Researcher: The target is prephenate dehydrogenase from Streptomyces, possibly just one domain of it. Its sequence is: MTPTVLQHVTVIGCGLTGTSIALALRRAGAQVALSDLDPQAVTRARALGAGTELLPDTPPADLVVIATAPGAVVDALYEAQAHGRGRAYTDVARGKQEIWAEARLRGCDLWGYLPGYPLPPGPAGARTKPSADRFAGRPWFLCPYPLVEPEALDAVGHLIAACGALRVDSTPADVDHIAS

The starting binder is a nanobody, numbered sequentially along its chain: EVQLLESGGGEVQPGGSLRLSCAASGFTFSKAFMSWYRQAPGKQREWVSTINPDGEIIYAESVKGRFTISRDNAKNTLYLQMSSLRAEDTAVYYCAAILFSYTSDGSGSLVVNEYWGQGTLVTVKP

Computed backbone of the complex, before any changes:
């Protein structure tokens, strides 16, 4: 029957954050497609068991997770939506105010998009290698647009659960002003 | 000044129980995400459990069903009741807090602070 958790997830950006999220999703039983502008980043994430390479014929995902640098988020969102890559979209970058405003200006589909930011480990817990537990026990900030669809909320809720994190609703301004 | 002071560690036989406490001061305890972490010798620090201000609780898979996290906001104290202890539970256990607050300078900026205790050793004898 139809599964109650995410089955297919595409992760765009295979740095420390994206690969860690992909590992958590794989542990939870999802199939993960990986994309990065640097082919070596995809190769490294695949070698860790984080997923397989995203191909032109990869079916649309239940969720697309954008784990690029903040300045690349809106380009990645726009491109992924134009290609019908997923049923729902999220990102995990800071710079939420600029991302939020630029996505609106570019005409991205906002009702299927839920901006997020998982709070990274502090210095005492910092690691140089990806881990499925990177965000475990930590707040995961969400900044919903007013019109976000329940299906996007549900998909991101499953993502947060797969990562062992706790949802915290917030605003783009609050996330950008987080000081550690 | 923020302080997190763990206690209750010690030696225990396999299958035994211990209750850890973490006394907190210097911040608004009731509004903090409170967590337990542990670090076994030669290994990286590992998340154990978190309880948020609303009372939502999550556990690492390795401790589900054996450990119970709780908080007492009147006493500013976090607890970890450990049962069915195993050799692999041997570690230094740390209390951690994440606190959200807003600046009072009129900007309303969100400040996220993370605090750590110094740890209490739990040894499960072979």
């Amino acid at each position: 029957m139809t599964p109650t958790v995410l089955q297919h997830v595409t992760v765009i950006g295979c740095g420390l954050t994206g690969t860690s999220i992909a590992l958590a999703l794989r542990r939870a039983g999802a199939q993960v497609a990986l994309s990065d502008l640097d082919p070596q980043a995809v190769t490294r994430a695949r070698a860790l068991g984080a997923g397989t390479e995203l191909l032109p014929d990869t079916p649309p995902a239940d969720l697309v997770v954008i784990a690029t640098a903040p300045g690349a988020v809106v380009d990645a969102l726009y491109e992924a939506q134009a290609h019908g890559r997923g049923r729902a979209y999220t990102d995990v970058a800071r710079g939420k105010q600029e991302i939020w405003a630029e996505a609106r200006l570019r005409g991205c589909d906002l009702w299927g998009y839920l901006p997020g930011y998982p709070l990274p480990p502090g210095p005492a817990g910092a690691r140089t290698k990806p881990s499925a537990d990177r965000f475990a026990g930590r707040p995961w900030f969400l900044c919903p647009y007013p019109l976000v669809e329940p299906e996007a909320l549900d998909a991101v809720g499953h993502l947060i659960a797969a990562c062992g994190a706790l949802r915290v609703d917030s605003t783009p301004a609050d996330v950008d002003h987080i000081a550690s | 000044e923020v302080q997190l002071l763990e206690s209750g560690g010690g030696e225990v036989q396999p299958g035994g129980s211990l209750r850890l406490s973490c006394a907190a001061s210097g911040f608004t305890f009731s509004k903090a995400f409170m967590s337990w972490y542990r670090q076994a010798p030669g290994k990286q620090r590992e998340w154990v459990s978190t309880i948020n201000p609303d009372g939502e609780i999550i556990y690492a898979e390795s401790v589900k069903g054996r450990f119970t996290i709780s908080r007492d906001n009147a006493k500013n104290t976090l607890y970890l009741q450990m049962s069915s202890l195993r050799a692999e539970d041997t570690a230094v256990y740390y209390c951690a807090a994440i606190l959200f607050s807003y600046t009072s300078d009129g900007s309303g900026s969100l400040v996220v602070n993370e605090y750590w205790g110094q740890g209490t050793l739990v040894t499960v004898k072979p």

Where does it sit?

Modeller: On a hydrophobic patch formed by the target's strand residues Pro139, Phe141, Leu166 and Val168. Around it are loops carrying Leu119 and Arg138, and a helix carrying Asp174, His177 and Ile178. All structures and binding outcomes here are computed, not measured.

Researcher: Would Phe100→Met, in CDR3, make the nanobody bind any differently?

Modeller: Yes, it is predicted to bind more strongly, and this mutant becomes the running best. Phenylalanine lies against the target's Pro139, Phe141 and Val168, while methionine touches only Pro139 and Phe141. The contacts alone don't explain the gain, though a non-aromatic chain may settle more easily here.

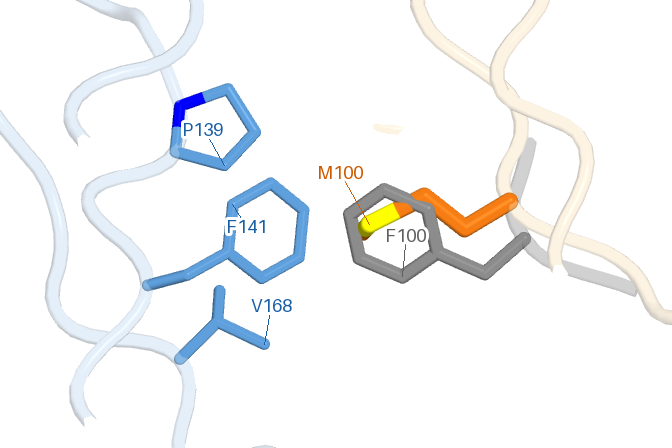
Phe100→Met, with the old side chain in gray, the new one in orange, and target residues Pro139, Phe141 and Val168 in blue. In every panel, a dashed line is a polar contact in that particular model; some don't hold up in repeat predictions, and the text doesn't count them.

Researcher: After Ile58→Leu, in CDR2, how well does it bind?

Modeller: About as well as before, by prediction, so Ile58 stays. Both side chains rest on the target's Gly164, Ala165 and Leu166. They are equal in size, and moving the branch point seems to matter little.

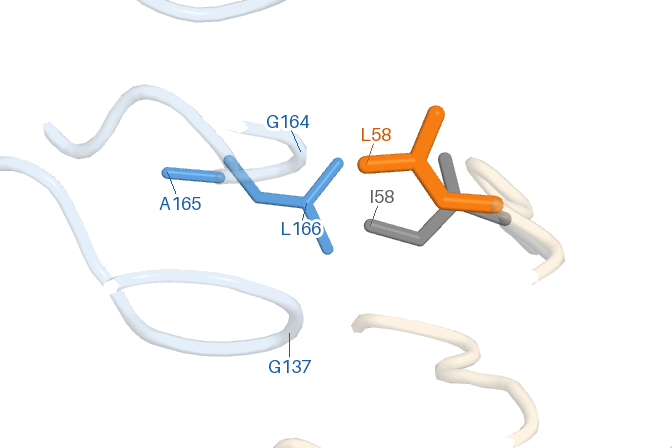
Ile58→Leu beside target residues Gly137, Gly164, Ala165 and Leu166.

Researcher: What does Ile98→Phe, in CDR3, do to affinity?

Modeller: It lowers predicted affinity sharply, and the swap is dropped. Isoleucine nestles against the target's Leu119, Arg138 and Pro139, whereas phenylalanine retains only Arg138. The rigid ring probably cannot fit where the smaller chain does, and so forfeits the hydrophobic partners.

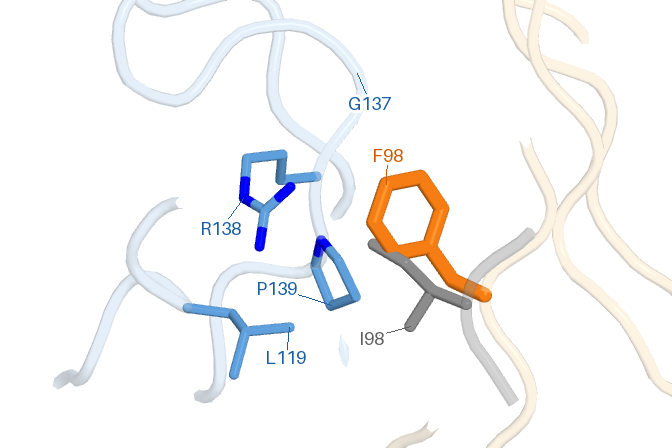
Ile98→Phe with target residues Leu119, Gly137, Arg138 and Pro139.

Researcher: Would you keep or drop the CDR3 mutant Val111→Leu?

Modeller: Either would do, since modelled binding hardly shifts. Both residues touch the target's Ala179, and leucine's extra carbon finds no new partner. The running best retains Val111.

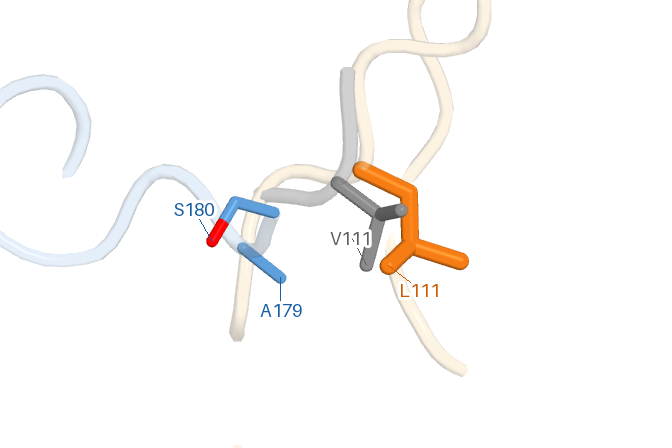
Val111→Leu near target residues Ala179 and Ser180.

Researcher: Does Phe33→Pro, in CDR1, disrupt association with the target?

Modeller: Yes, severely in the prediction, so Phe33 stays. Its ring spans the target's Pro139, Leu166 and Val168, but proline reaches only Leu166. The binder's Trp47 also loses target Gly137, and its Ile58 loses target Leu166. Proline likely covers too little of the patch, and its constrained backbone may add to the harm.

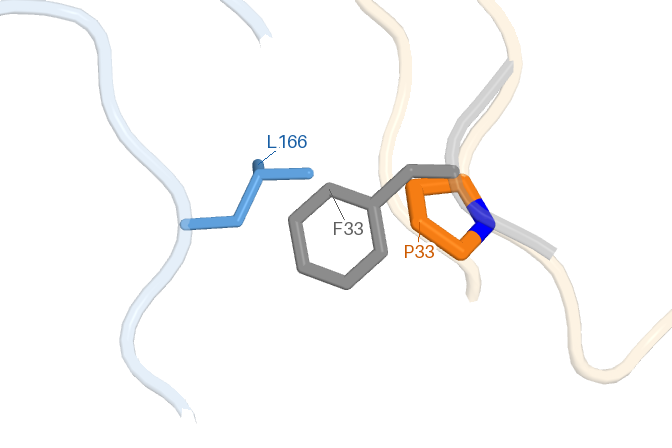
Phe33→Pro near target Leu166, with the old binder laid onto the new pose.

Researcher: Would Leu110→Ile, in CDR3, leave binding any different from the running best?

Modeller: No, essentially no difference is predicted, and Leu110 remains. Both residues contact the target's Asp174 and Ile178 and form a backbone hydrogen bond with its Ala179. Isoleucine gives up target Phe141, while the binder's Tyr102 and Val112 no longer lean on target Asp174 and Leu119, respectively. Those losses appear tolerable.

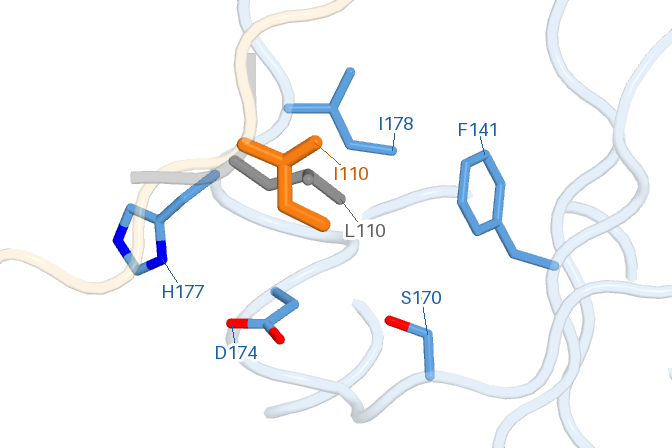
Leu110→Ile among target residues Phe141, Ser170, Asp174, His177 and Ile178.

Researcher: And how well does it bind after Leu110→Asp?

Modeller: Far less well, the prediction says, so leucine stays. Its contacts vanish, and aspartate puts a negative charge beside the target's Asp174. The binder's Tyr102 loses both its hydrogen bond and its packing with that residue, and binder Val112 loses target Leu119. Charge repulsion plausibly unsettles this stretch of CDR3, which an uncharged, hydrophobic isoleucine largely preserves.

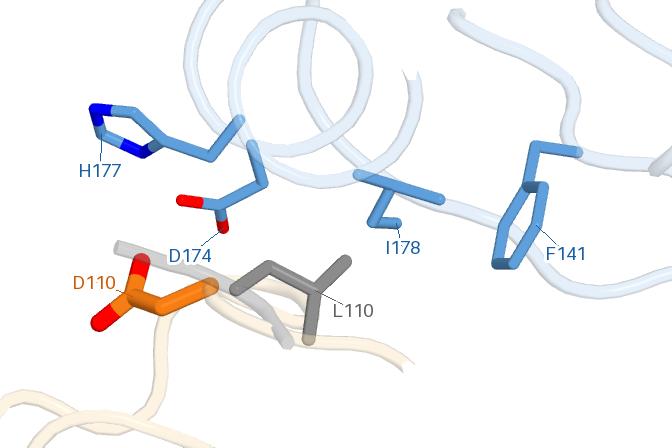
Leu110→Asp with target residues Phe141, Asp174, His177 and Ile178.

Researcher: Back in CDR2, what does Ile58→Tyr do to affinity?

Modeller: Computed affinity falls steeply, and the mutant is set aside. Tyrosine holds on to the target's Leu166 but loses isoleucine's contacts with Gly164 and Ala165. Since leucine is tolerated, the large ring with its polar hydroxyl may simply be too much for this spot.

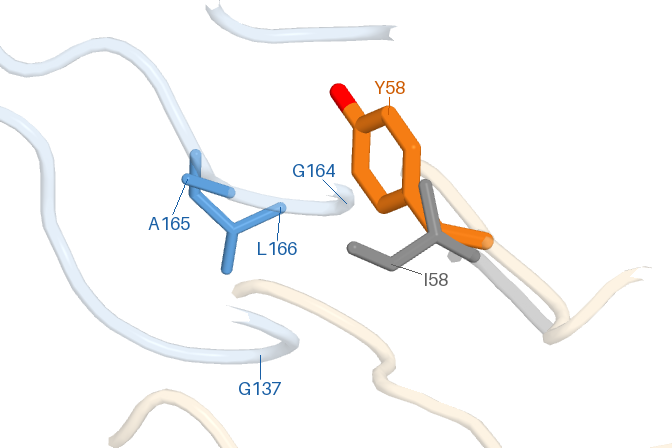
Ile58→Tyr beside target residues Gly137, Gly164, Ala165 and Leu166.

Researcher: Is Met100→Leu, in CDR3, one to keep or drop?

Modeller: Either way, expected binding is about the same, so Met100 carries on. Leucine keeps methionine's contacts with the target's Pro139 and Phe141 and adds Val168. The original phenylalanine touches those same residues, which suggests that side-chain shape matters more here than reaching Val168.

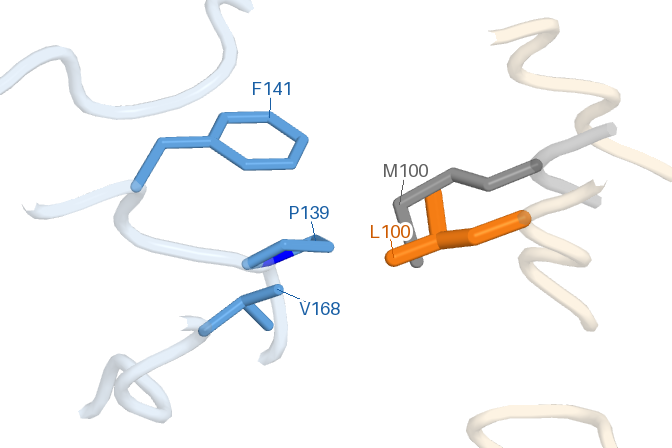
Met100→Leu against target residues Pro139, Phe141 and Val168.

Researcher: Does Phe33→Trp, in CDR1, disrupt association?

Modeller: No, predicted association is essentially unaffected, and Phe33 is retained. Tryptophan covers the target's Pro139, Leu166 and Val168 as phenylalanine does, and extends to Arg138. Nearby, the binder's Asn52 gains target Leu166 as its Thr50 loses it, and binder Ile98 loses target Pro139. The gains and losses seem to cancel.

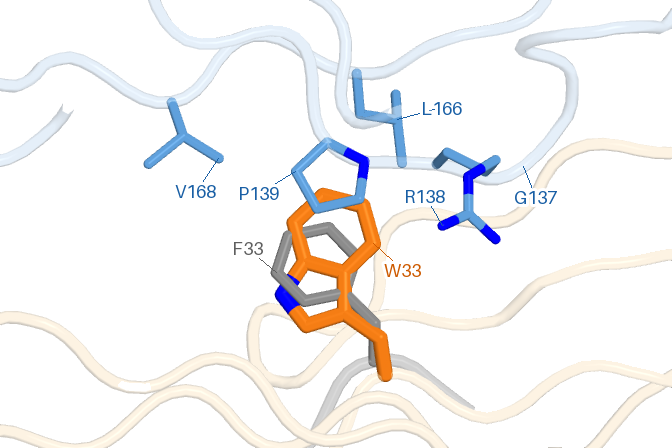
Phe33→Trp with target residues Gly137, Arg138, Pro139, Leu166 and Val168.

Researcher: Would Phe33→Val bind any differently from the running best?

Modeller: Yes, much more weakly in the model, so it is dropped. Valine touches the target's Leu166 but falls short of Pro139 and Val168, just as proline does. Hydrophobic character alone is apparently insufficient, and the position seems to need the breadth of an aromatic ring.

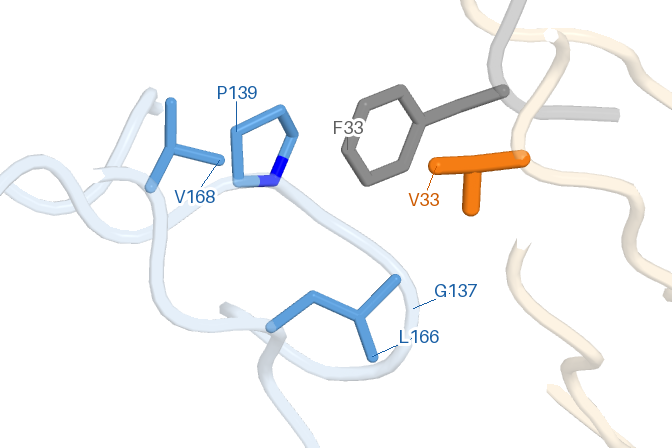
Phe33→Val with target residues Gly137, Pro139, Leu166 and Val168.

Researcher: How well does the nanobody bind after Val112→Ile, in CDR3?

Modeller: It is expected to bind about as well as before, so Val112 stays. Isoleucine keeps the target's Leu119 and Ile178 and adds Phe141, but the backbone hydrogen bond to target Ala179 disappears. The extra packing may merely offset that loss.

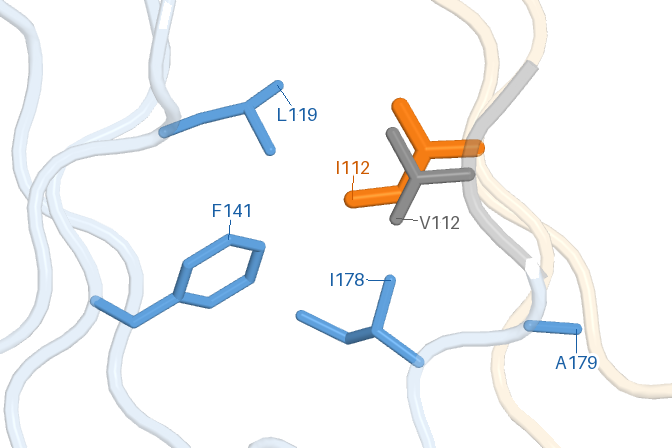
Val112→Ile among target residues Leu119, Phe141, Ile178 and Ala179.

Researcher: What effect does Ser109→Lys, also in CDR3, have on affinity?

Modeller: It raises predicted affinity, and Lys109 joins Met100 in the running best. Serine only grazes the target's His177, whereas lysine lies against it. The longer chain may give a better hold on the helix, and no salt bridge appears. The gain comes even though binder Met100 loses target Pro139 and binder Leu110 loses its backbone hydrogen bond to target Ala179.

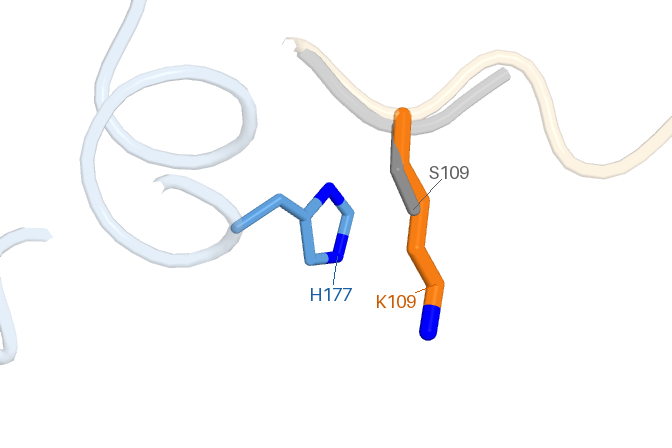
Ser109→Lys next to target His177.

Researcher: With Lys109 in place, would you keep or drop Met100→Leu?

Modeller: Again either would serve, as computed binding holds steady, and Met100 remains. Methionine now touches only the target's Phe141, while leucine touches Phe141 and Val168. The added contact brings no evident benefit in this background either.

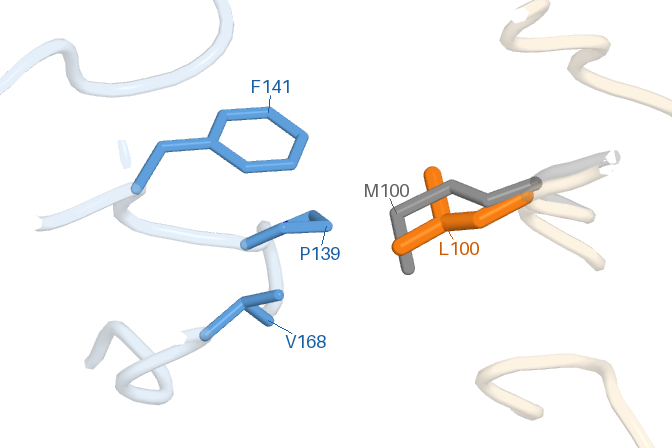
Met100→Leu alongside target residues Pro139, Phe141 and Val168.

Researcher: Does Ile58→Val, in CDR2, disrupt association?

Modeller: No, it is predicted to promote association, and the swap enters the running best. Valine keeps the target's Leu166 and lets go of Gly164 and Ala165. Tyrosine does the same with the opposite result, so the contacts don't explain the outcome. Size may, with a compact side chain meeting Leu166 without crowding the neighbouring target loop.

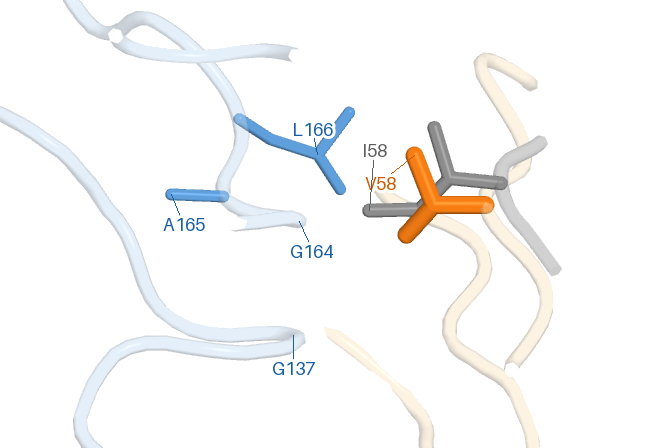
Ile58→Val beside target residues Gly137, Gly164, Ala165 and Leu166.

Researcher: Which design is best overall?

Modeller: The Ile58→Val/Phe100→Met/Ser109→Lys mutant. Its predicted binding is far better than the starting design's, and its interface is modelled with confidence. Its sequence is: EVQLLESGGGEVQPGGSLRLSCAASGFTFSKAFMSWYRQAPGKQREWVSTINPDGEIVYAESVKGRFTISRDNAKNTLYLQMSSLRAEDTAVYYCAAILMSYTSDGSGKLVVNEYWGQGTLVTVKP

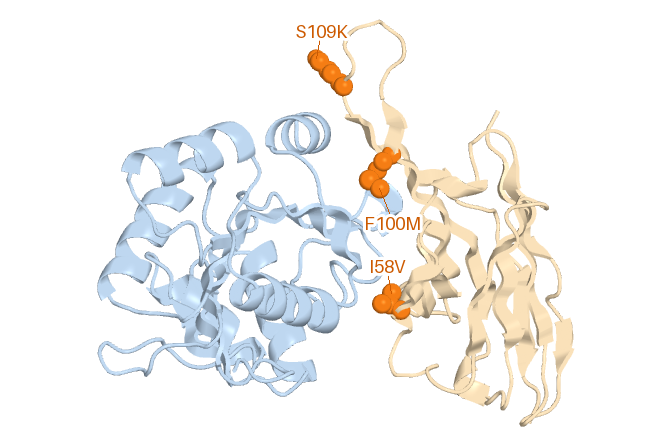
The whole final complex, with the target in pale blue, the binder in pale orange, and the Ile58→Val/Phe100→Met/Ser109→Lys side chains as orange spheres.

Researcher: So what does this target want from a binder?

Modeller: The predictions favor hydrophobic side chains sized to each part of the strand patch. Binder position 33 suits an aromatic ring, phenylalanine or tryptophan, across the target's Pro139, Leu166 and Val168. Position 98 suits isoleucine against target Leu119 and Pro139, position 100 methionine or leucine against target Phe141, and position 58 a small valine against target Leu166. Along the target's helix, they favor lysine at binder position 109, leucine or isoleucine at 110, and valine or isoleucine at 112.

Polar contacts surround this core. The binder's Tyr102, Gln44 and Thr50 hydrogen-bond to the target's Asp174, Arg127 and Gly137 backbone, respectively, and binder Glu114 forms a salt bridge with target Arg138, though no swap tests these positions.

In the binder, the predictions argue against valine or proline at 33, bulky rings at 58 or 98, and a negative charge at 110, next to the target's Asp174.